The target is a bacterial 2,5-dichloro-2,5-cyclohexadiene-1,4-diol dehydrogenase, and the sequence used here may be only one domain of the enzyme. Its binding site consists of a β-strand and the helices and loops around it.

Target sequence: MDIAGKVYIVTGGASGLGEGTARMLAREGGIVVVADLQAEAGEAVARDIGGAFVKCDVANEADGQAVVAKAVSLGKLMGW

Starting minibinder, 79 residues: MAKLLILVFGKVSKGGVESLRKELKEAEKKSKGEPDIVEIFIDPDDKNISEETIKKFVKWAKKSDNVDDVLVVKIKLLN

Predicted starting complex, target first:
Amino acid sequence: MDIAGKVYIVTGGASGLGEGTARMLAREGGIVVVADLQAEAGEAVARDIGGAFVKCDVANEADGQAVVAKAVSLGKLMGW
Amino acid sequence: MAKLLILVFGKVSKGGVESLRKELKEAEKKSKGEPDIVEIFIDPDDKNISEETIKKFVKWAKKSDNVDDVLVVKIKLLN
Repeated sequence: MDIAGKVYIVTGGASGLGEGTARMLAREGGIVVVADLQAEAGEAVARDIGGAFVKCDVANEADGQAVVAKAVSLGKLMGW
Repeated sequence: MAKLLILVFGKVSKGGVESLRKELKEAEKKSKGEPDIVEIFIDPDDKNISEETIKKFVKWAKKSDNVDDVLVVKIKLLN
């Protein structure tokens, strides 16, 4: 499986291992959605890598649905 | 219809990128096709994301328009 050309949702992507993973995926050509409660840090990571940010509590239904919907919308923009 | 692959990572080794590539390749073999969206949960202490939380997320993803398949692979990487 190639990393390039797919959409990746990284929970915890605003810091630590999540941030590192998000940046690595973007470097390899993946489209990254940073999903984190830390909005300021998460938005900064997303901006740096050309991805998107969704403030997300993984235990919250509306947030989980919003993160998936964002990923779908990015895939549609890429030509799904 | 988008295929969603959910990866749940525990502790990630210093092999970082190559470890993730290996896990993505192994997960693709388990899914009957290449995914369109990959959801990555990172829980390095194996304490922050329960199986119940993952199951709820799967239910929510399946309710989403244009998401057809959801496969969950729990990946625990040892140091």

The binder's second strand pairs with the target's strand along Val7, Ile9 and Thr11. Its second helix faces target Met1, Ile3 and Met24, and its third helix faces target Val58 and Val68. All structures and binding effects here are computed, not measured. Each mutant is made from, and compared with, the best design so far, called the incumbent.

After changing leucine 24 to alanine, does the binder hold the target more or less avidly? Less avidly, the prediction says. On the second helix, Leu24 rests against target Met1 and Ile3, whereas alanine only grazes Met1. The shorter side chain probably leaves this hydrophobic patch underfilled.

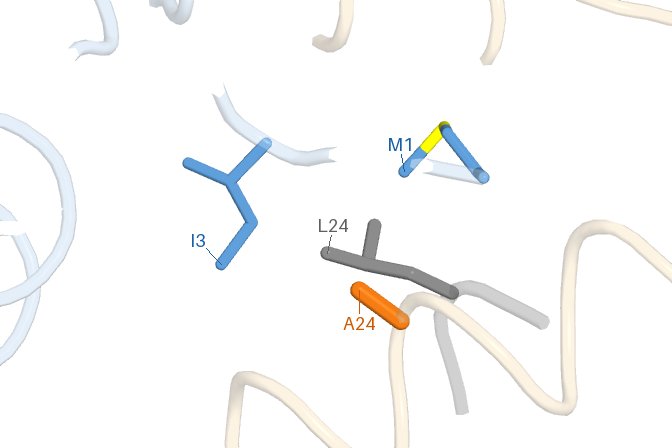
Leucine 24 to alanine, with the old side chain gray, the new one orange, and target Met1 and Ile3 blue. Only one of the repeated predictions is pictured each time, with dashes for its possible hydrogen bonds; the text counts only contacts that most of the models share.

If isoleucine 42 to aspartate goes into the binder, is the complex more or less stable? It is predicted to be far less stable. Ile42, on the second strand, lies against target Leu17, and the mutant cannot be placed reliably. Burying a carboxylate beside that leucine would likely be costly.

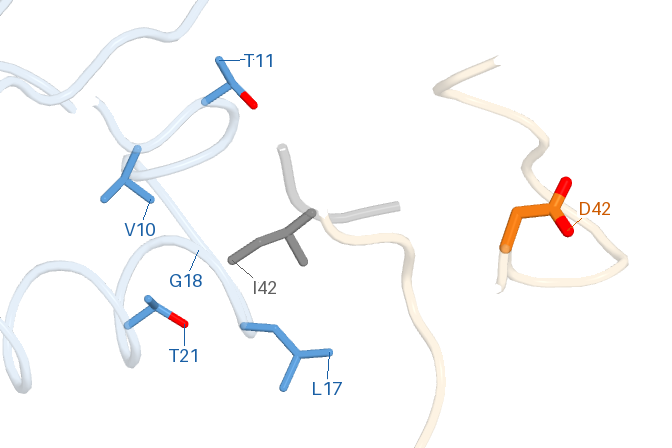
Isoleucine 42 to aspartate, overlaid on the earlier pose near target Thr11, Leu17 and Thr21.

How does valine 17 to tryptophan compare with the incumbent? It is expected to underperform. Val17 on the second helix touches target Met24, and tryptophan reaches target Gly20 and Thr21 as well. The added contacts do not explain the loss, though the ring may be too bulky here.

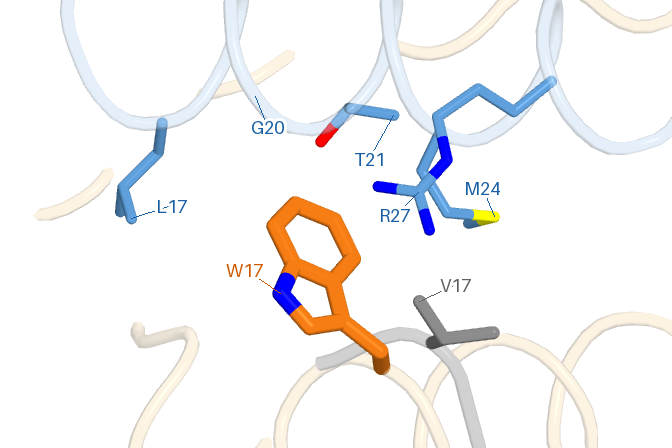
Valine 17 to tryptophan beside target Gly20, Thr21 and Met24.

What does glutamate 39 to arginine do to the strength of the complex? It weakens the modelled complex. Glu39 on the second strand leans on target Ile9, while the arginine mutant has no dependable pose. A longer, positively charged side chain may suit that nonpolar neighbour even less than glutamate does.

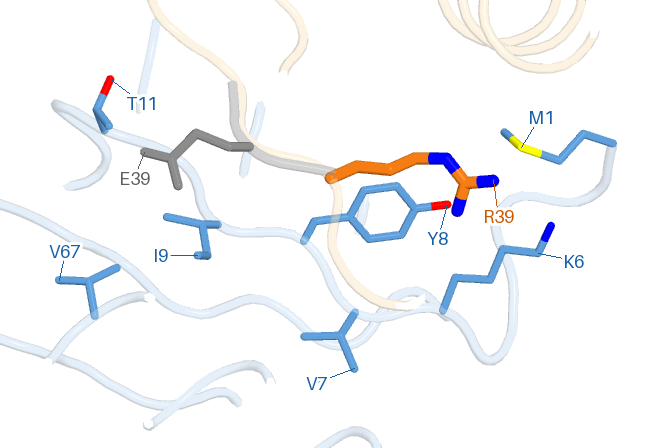
Glutamate 39 to arginine, with target Val7, Tyr8 and Ile9.

If only improved binders merit the expense, does valine 38 to isoleucine with isoleucine 40 to tyrosine qualify? It doesn't; predicted binding falls sharply. The original residues make backbone hydrogen bonds to target Val7, Ile9 and Thr11, and Val38 also touches target Tyr8. No convincing arrangement emerges for the mutant. Extra bulk may disrupt the strand pairing, but neither substitution can be blamed alone.

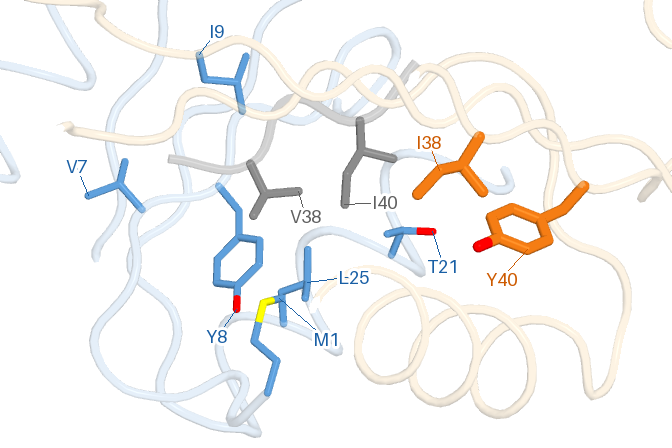
Valine 38 to isoleucine and isoleucine 40 to tyrosine, overlaid on the earlier pose near target Tyr8, Thr21 and Leu25.

After glutamate 39 to isoleucine and threonine 53 to isoleucine, is binding more or less avid? More avid, by prediction, and this mutant becomes the incumbent. Ile39 keeps the contact with target Ile9, while Ile53 on the third helix adds target Ala59 to threonine's contact with Val58. Binder Phe57 now reaches target Val58 too. Both substitutions put nonpolar groups against nonpolar surface, and either could supply the gain.

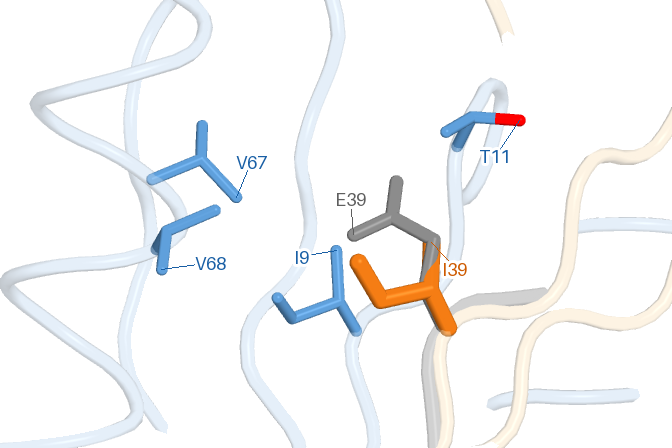
Glutamate 39 to isoleucine near target Ile9, Val67 and Val68.

Would isoleucine 39 to leucine make the complex more or less stable? It is computed to be about equally stable, so Ile39 stays. Both isomers meet target Ile9, suggesting that branching matters little here. A new salt bridge from binder Lys63 to target Glu61 brings no evident benefit.

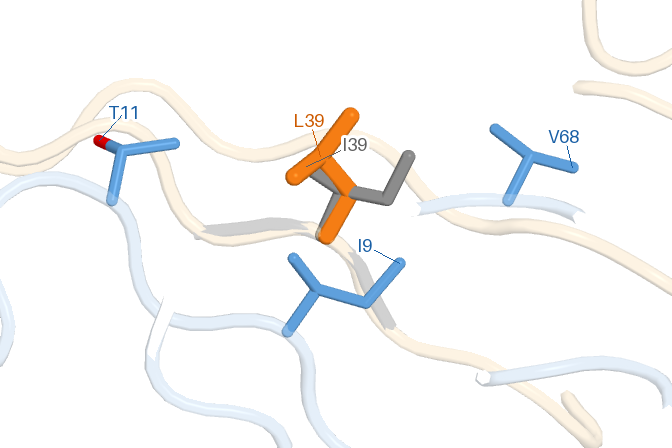
Isoleucine 39 to leucine beside target Ile9, Thr11 and Val68.

How does aspartate 36 to threonine with isoleucine 42 to threonine fare against the incumbent? It probably underperforms, according to the calculation. Loop position 36 keeps its backbone bond to target Val7 and its contact with Trp80. Thr42 adds hydrogen bonding to target Thr11 but gives up isoleucine's contact with Leu17. That may be a poor trade, although the substitutions are not separated.

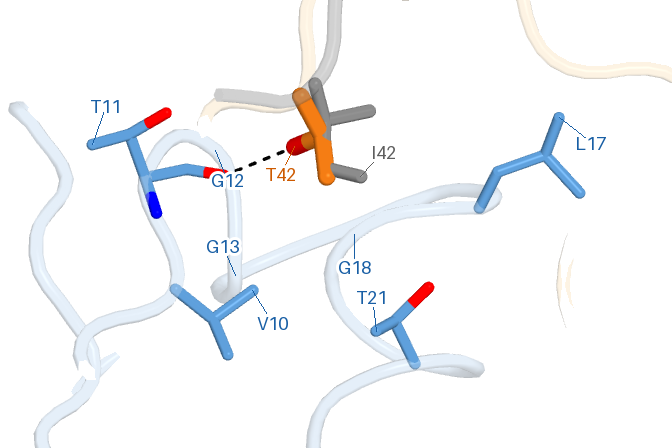
Isoleucine 42 to threonine near target Thr11, Leu17 and Gly18.

What do aspartate 36 to tryptophan and isoleucine 37 to tryptophan do to the complex? They are predicted to weaken it. Trp36 has no lasting contact, so the backbone bond to target Val7 is gone. On the second strand, Trp37 keeps target Val72 and Trp80 but exchanges Ala71 for Val68. Two large rings may loosen this end of the strand pairing.

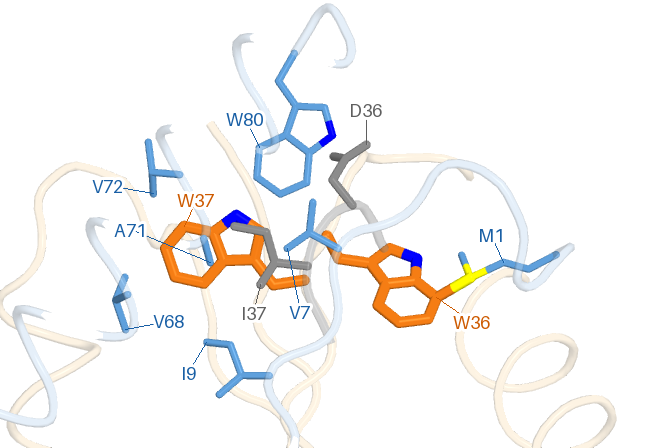
Aspartate 36 and isoleucine 37 to tryptophan, with target Val7, Val72 and Trp80.

On a budget reserved for better binders, does isoleucine 37 to phenylalanine with phenylalanine 57 to leucine qualify? It doesn't; computed binding drops steeply. Ile37 nestles among target Ala71, Val72 and Trp80, and Phe57 on the third helix covers target Val58, Gly64 and Val68. The mutant's placement is uncertain. Since both replacements are hydrophobic, shape probably matters at one or both positions.

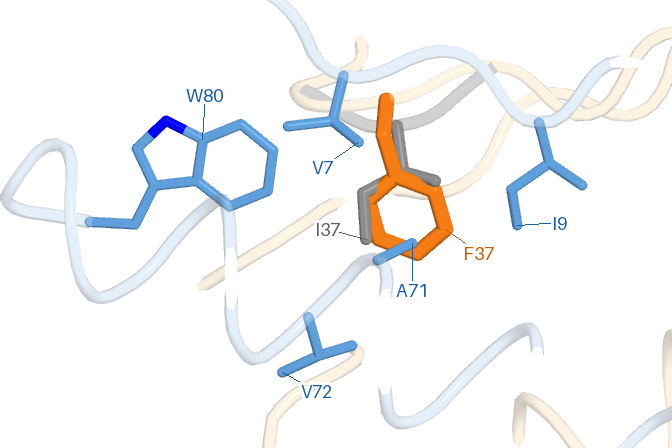
Isoleucine 37 to phenylalanine, with target Ala71, Val72 and Trp80.

After glutamate 28 to arginine and isoleucine 39 to asparagine, does the binder bind more or less avidly? Less avidly, as modelled. On the second helix, Arg28 still touches target Met1 but lacks glutamate's hydrogen bond to its backbone. Asn39 stays against target Ile9, now offering it a polar amide. Either change could account for the decline.

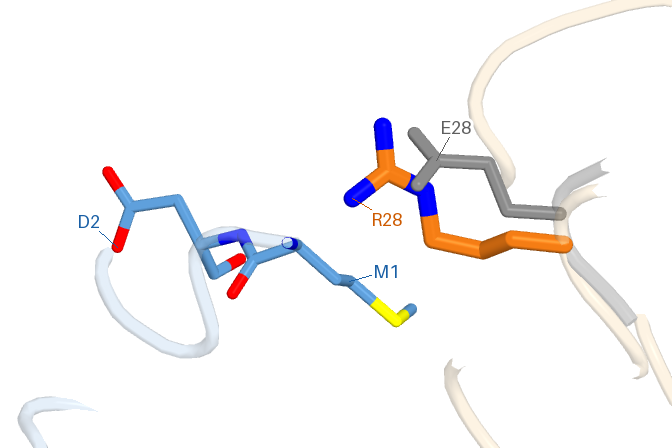
Glutamate 28 to arginine near target Met1 and Asp2.

With leucine 71 to glutamate in the binder, would the complex be more or less stable? More stable, the prediction says, and Glu71 is carried forward. Neither residue at this third-strand position makes steady contact with the target. Elsewhere, binder Leu20 moves from target Met24 to Leu17, binder Arg21 from target Ile3 to Met24, and binder Leu24 from target Met1 to Tyr8. The effect may be indirect, and the contacts do not establish its cause.

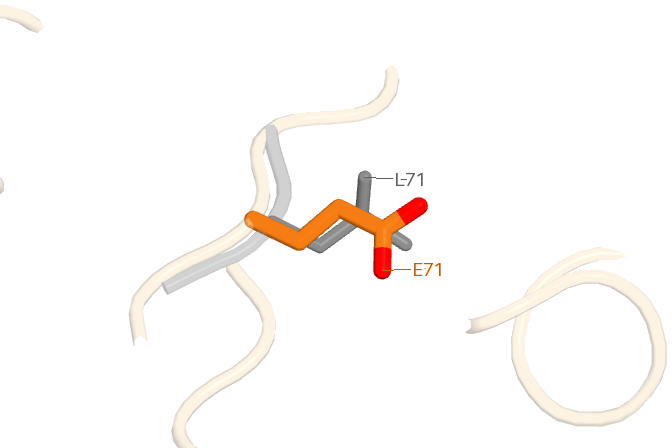
Leucine 71 to glutamate, with no target residue near enough to draw.

How does aspartate 36 to glutamate with isoleucine 37 to arginine measure up to the incumbent? It is expected to underperform badly. Glu36 loses the backbone bond to target Val7, and Arg37 merely brushes target Val72, Gly75 and Lys76. The binder shifts, and its Ala2 leaves target Trp80. A charge in isoleucine's hydrophobic niche is a plausible cause, though it is not tested alone.

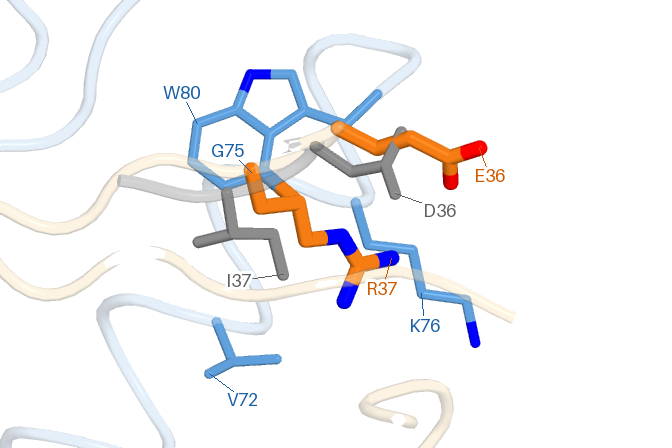
Aspartate 36 to glutamate and isoleucine 37 to arginine near target Val72, Lys76 and Trp80, with the old binder overlaid on the new pose.

What does glutamate 28 to leucine do to the strength of the complex? It is predicted to strengthen it, giving a new incumbent. Binder Glu28 by now touches target Met1, forms a salt bridge with Lys6 and hydrogen-bonds to Tyr8. Leucine instead settles against target Met1, Ile3 and Lys6. Covering these largely nonpolar chains apparently outweighs polar bonds that must compete with water.

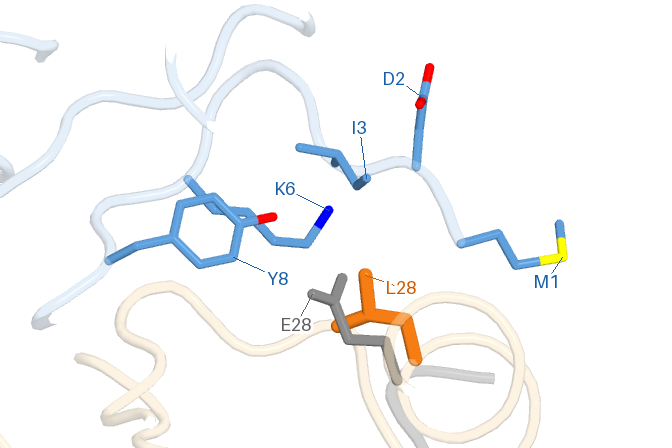
Glutamate 28 to leucine among target Met1, Ile3, Lys6 and Tyr8.

If only gains in binding count, does isoleucine 40 to histidine qualify? It doesn't; predicted binding goes down. His40 preserves the backbone bonds to target Ile9 and Thr11 and adds a contact with Tyr8. The contacts alone do not explain the loss, but a polar ring may fit less well than an aliphatic chain.

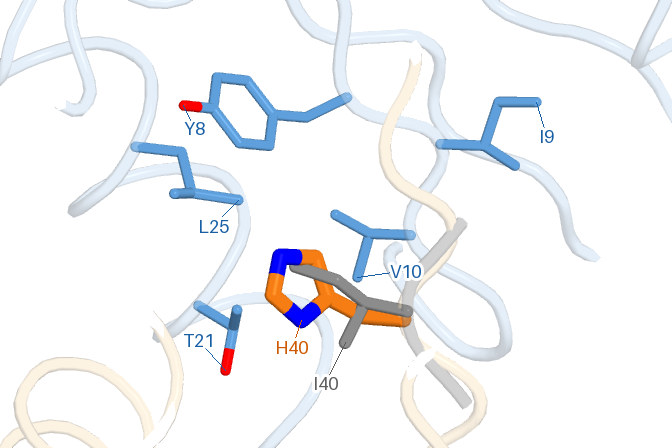
Isoleucine 40 to histidine near target Tyr8, Val10 and Leu25.

After aspartate 36 to asparagine and isoleucine 42 to lysine, is binding more or less avid? Less avid, the calculation suggests. Asn36 retains the backbone bond to target Val7 and touches Trp80. Lys42 still meets target Leu17 and hydrogen-bonds to the backbone of Thr11, while binder Phe57 and Trp60 lose target Val58 and Gln65, respectively. A charge near Leu17 may be unfavorable, but Asn36 could contribute.

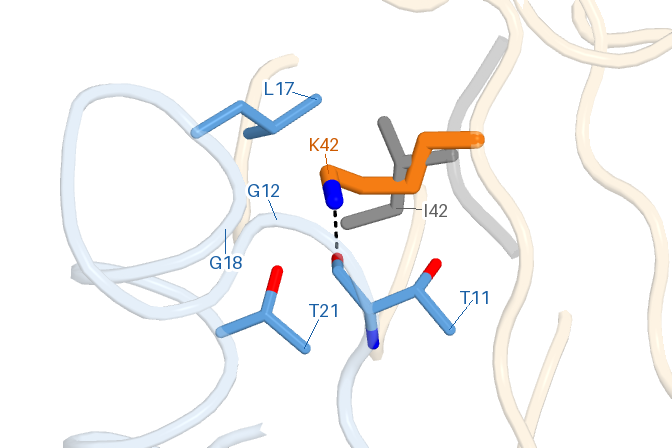
Isoleucine 42 to lysine beside target Thr11, Leu17 and Thr21.

Would alanine 61 to leucine leave the complex more or less stable? Less stable, by prediction. Ala61 on the third helix scarcely reaches target Val68, whereas leucine sits against it. That contact offers no explanation for the loss, unless the larger side chain crowds its neighbours.

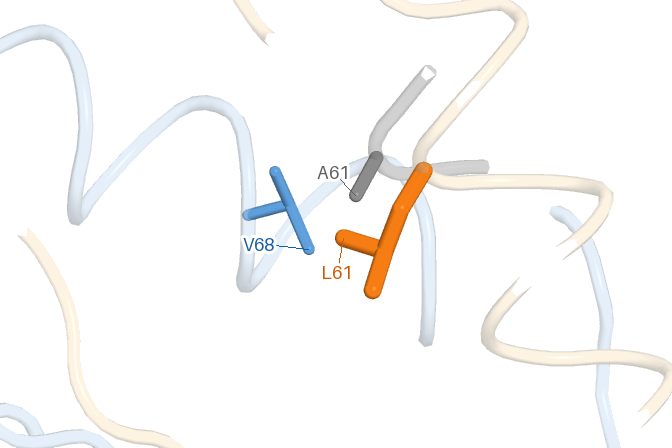
Alanine 61 to leucine beside target Val68.

How does arginine 21 to glutamine compare with the incumbent? It is expected to match it, so Arg21 remains. Glutamine keeps this second-helix position against target Met24 but drops the salt bridge to the target's Glu28. That bridge therefore seems to add little.

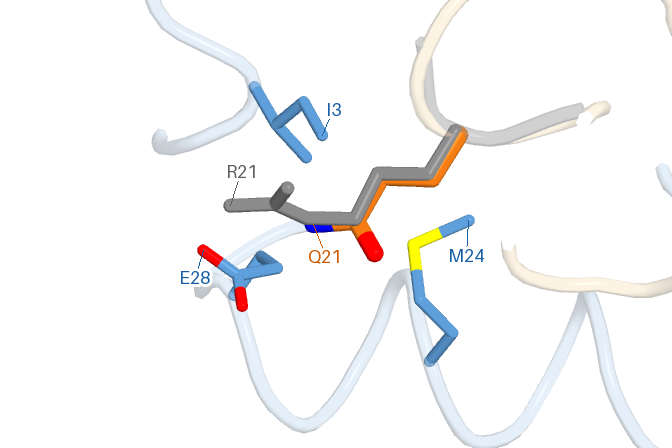
Arginine 21 to glutamine near target Ile3, Met24 and Glu28.

What do leucine 4 to phenylalanine and isoleucine 39 to methionine do to the complex? They strengthen it in the prediction, and both are kept. Leu4 on the first strand has no persistent target contact, but Phe4 reaches target Ile9 and Val68. Met39 stays on target Ile9. The ring plausibly extends the hydrophobic interface, though its share cannot be separated from methionine's.

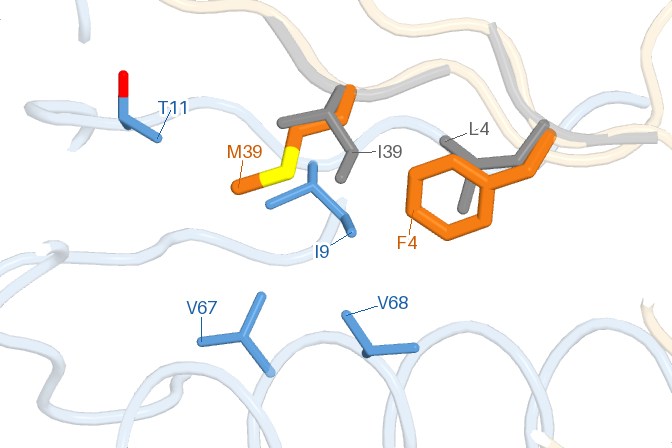
Leucine 4 to phenylalanine and isoleucine 39 to methionine near target Ile9, Val67 and Val68.

This mutant is the best design overall and is predicted to be far better than the start. It carries leucine 4 to phenylalanine, glutamate 28 to leucine, glutamate 39 to methionine, threonine 53 to isoleucine and leucine 71 to glutamate.

Final sequence: MAKFLILVFGKVSKGGVESLRKELKEALKKSKGEPDIVMIFIDPDDKNISEEIIKKFVKWAKKSDNVDDVEVVKIKLLN

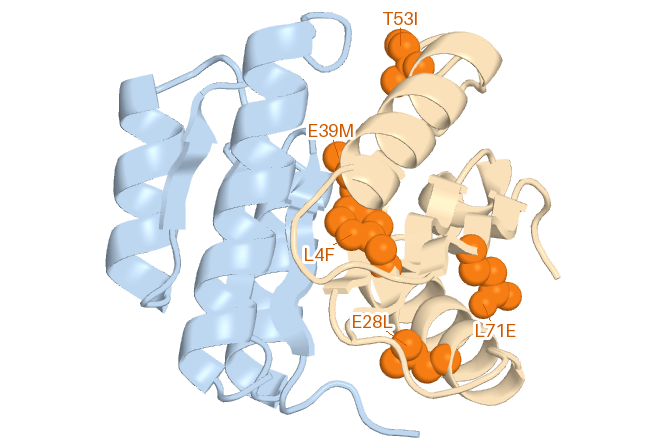
The final complex, with the target pale blue, the binder pale orange and side chains that differ from the start as orange spheres.

The predictions favor a binder that pairs backbone to backbone with target Val7, Ile9 and Thr11 through its positions 36, 38 and 40. Along that strand they favor the aliphatic side chains of Ile37, Val38, Ile40 and Ile42, with methionine, isoleucine or leucine at 39. On one flank, binder Leu24 and Leu28 cover the patch around target Ile3. On the other, binder Phe4, Ile53 and Phe57 cover target Ile9, Val58 and Val68, although none of the three is tested alone. Away from the interface, glutamate is preferred to leucine at binder position 71.

The predictions discourage shrinking binder Leu24, placing aspartate at 42, arginine at 39 or histidine at 40, and adding bulk at 17 or 61. Paired substitutions also caution against rings or charge at 37 and other polar residues at 42. Overall, they favor well-fitted nonpolar side chains around an intact strand pairing over simply adding contacts.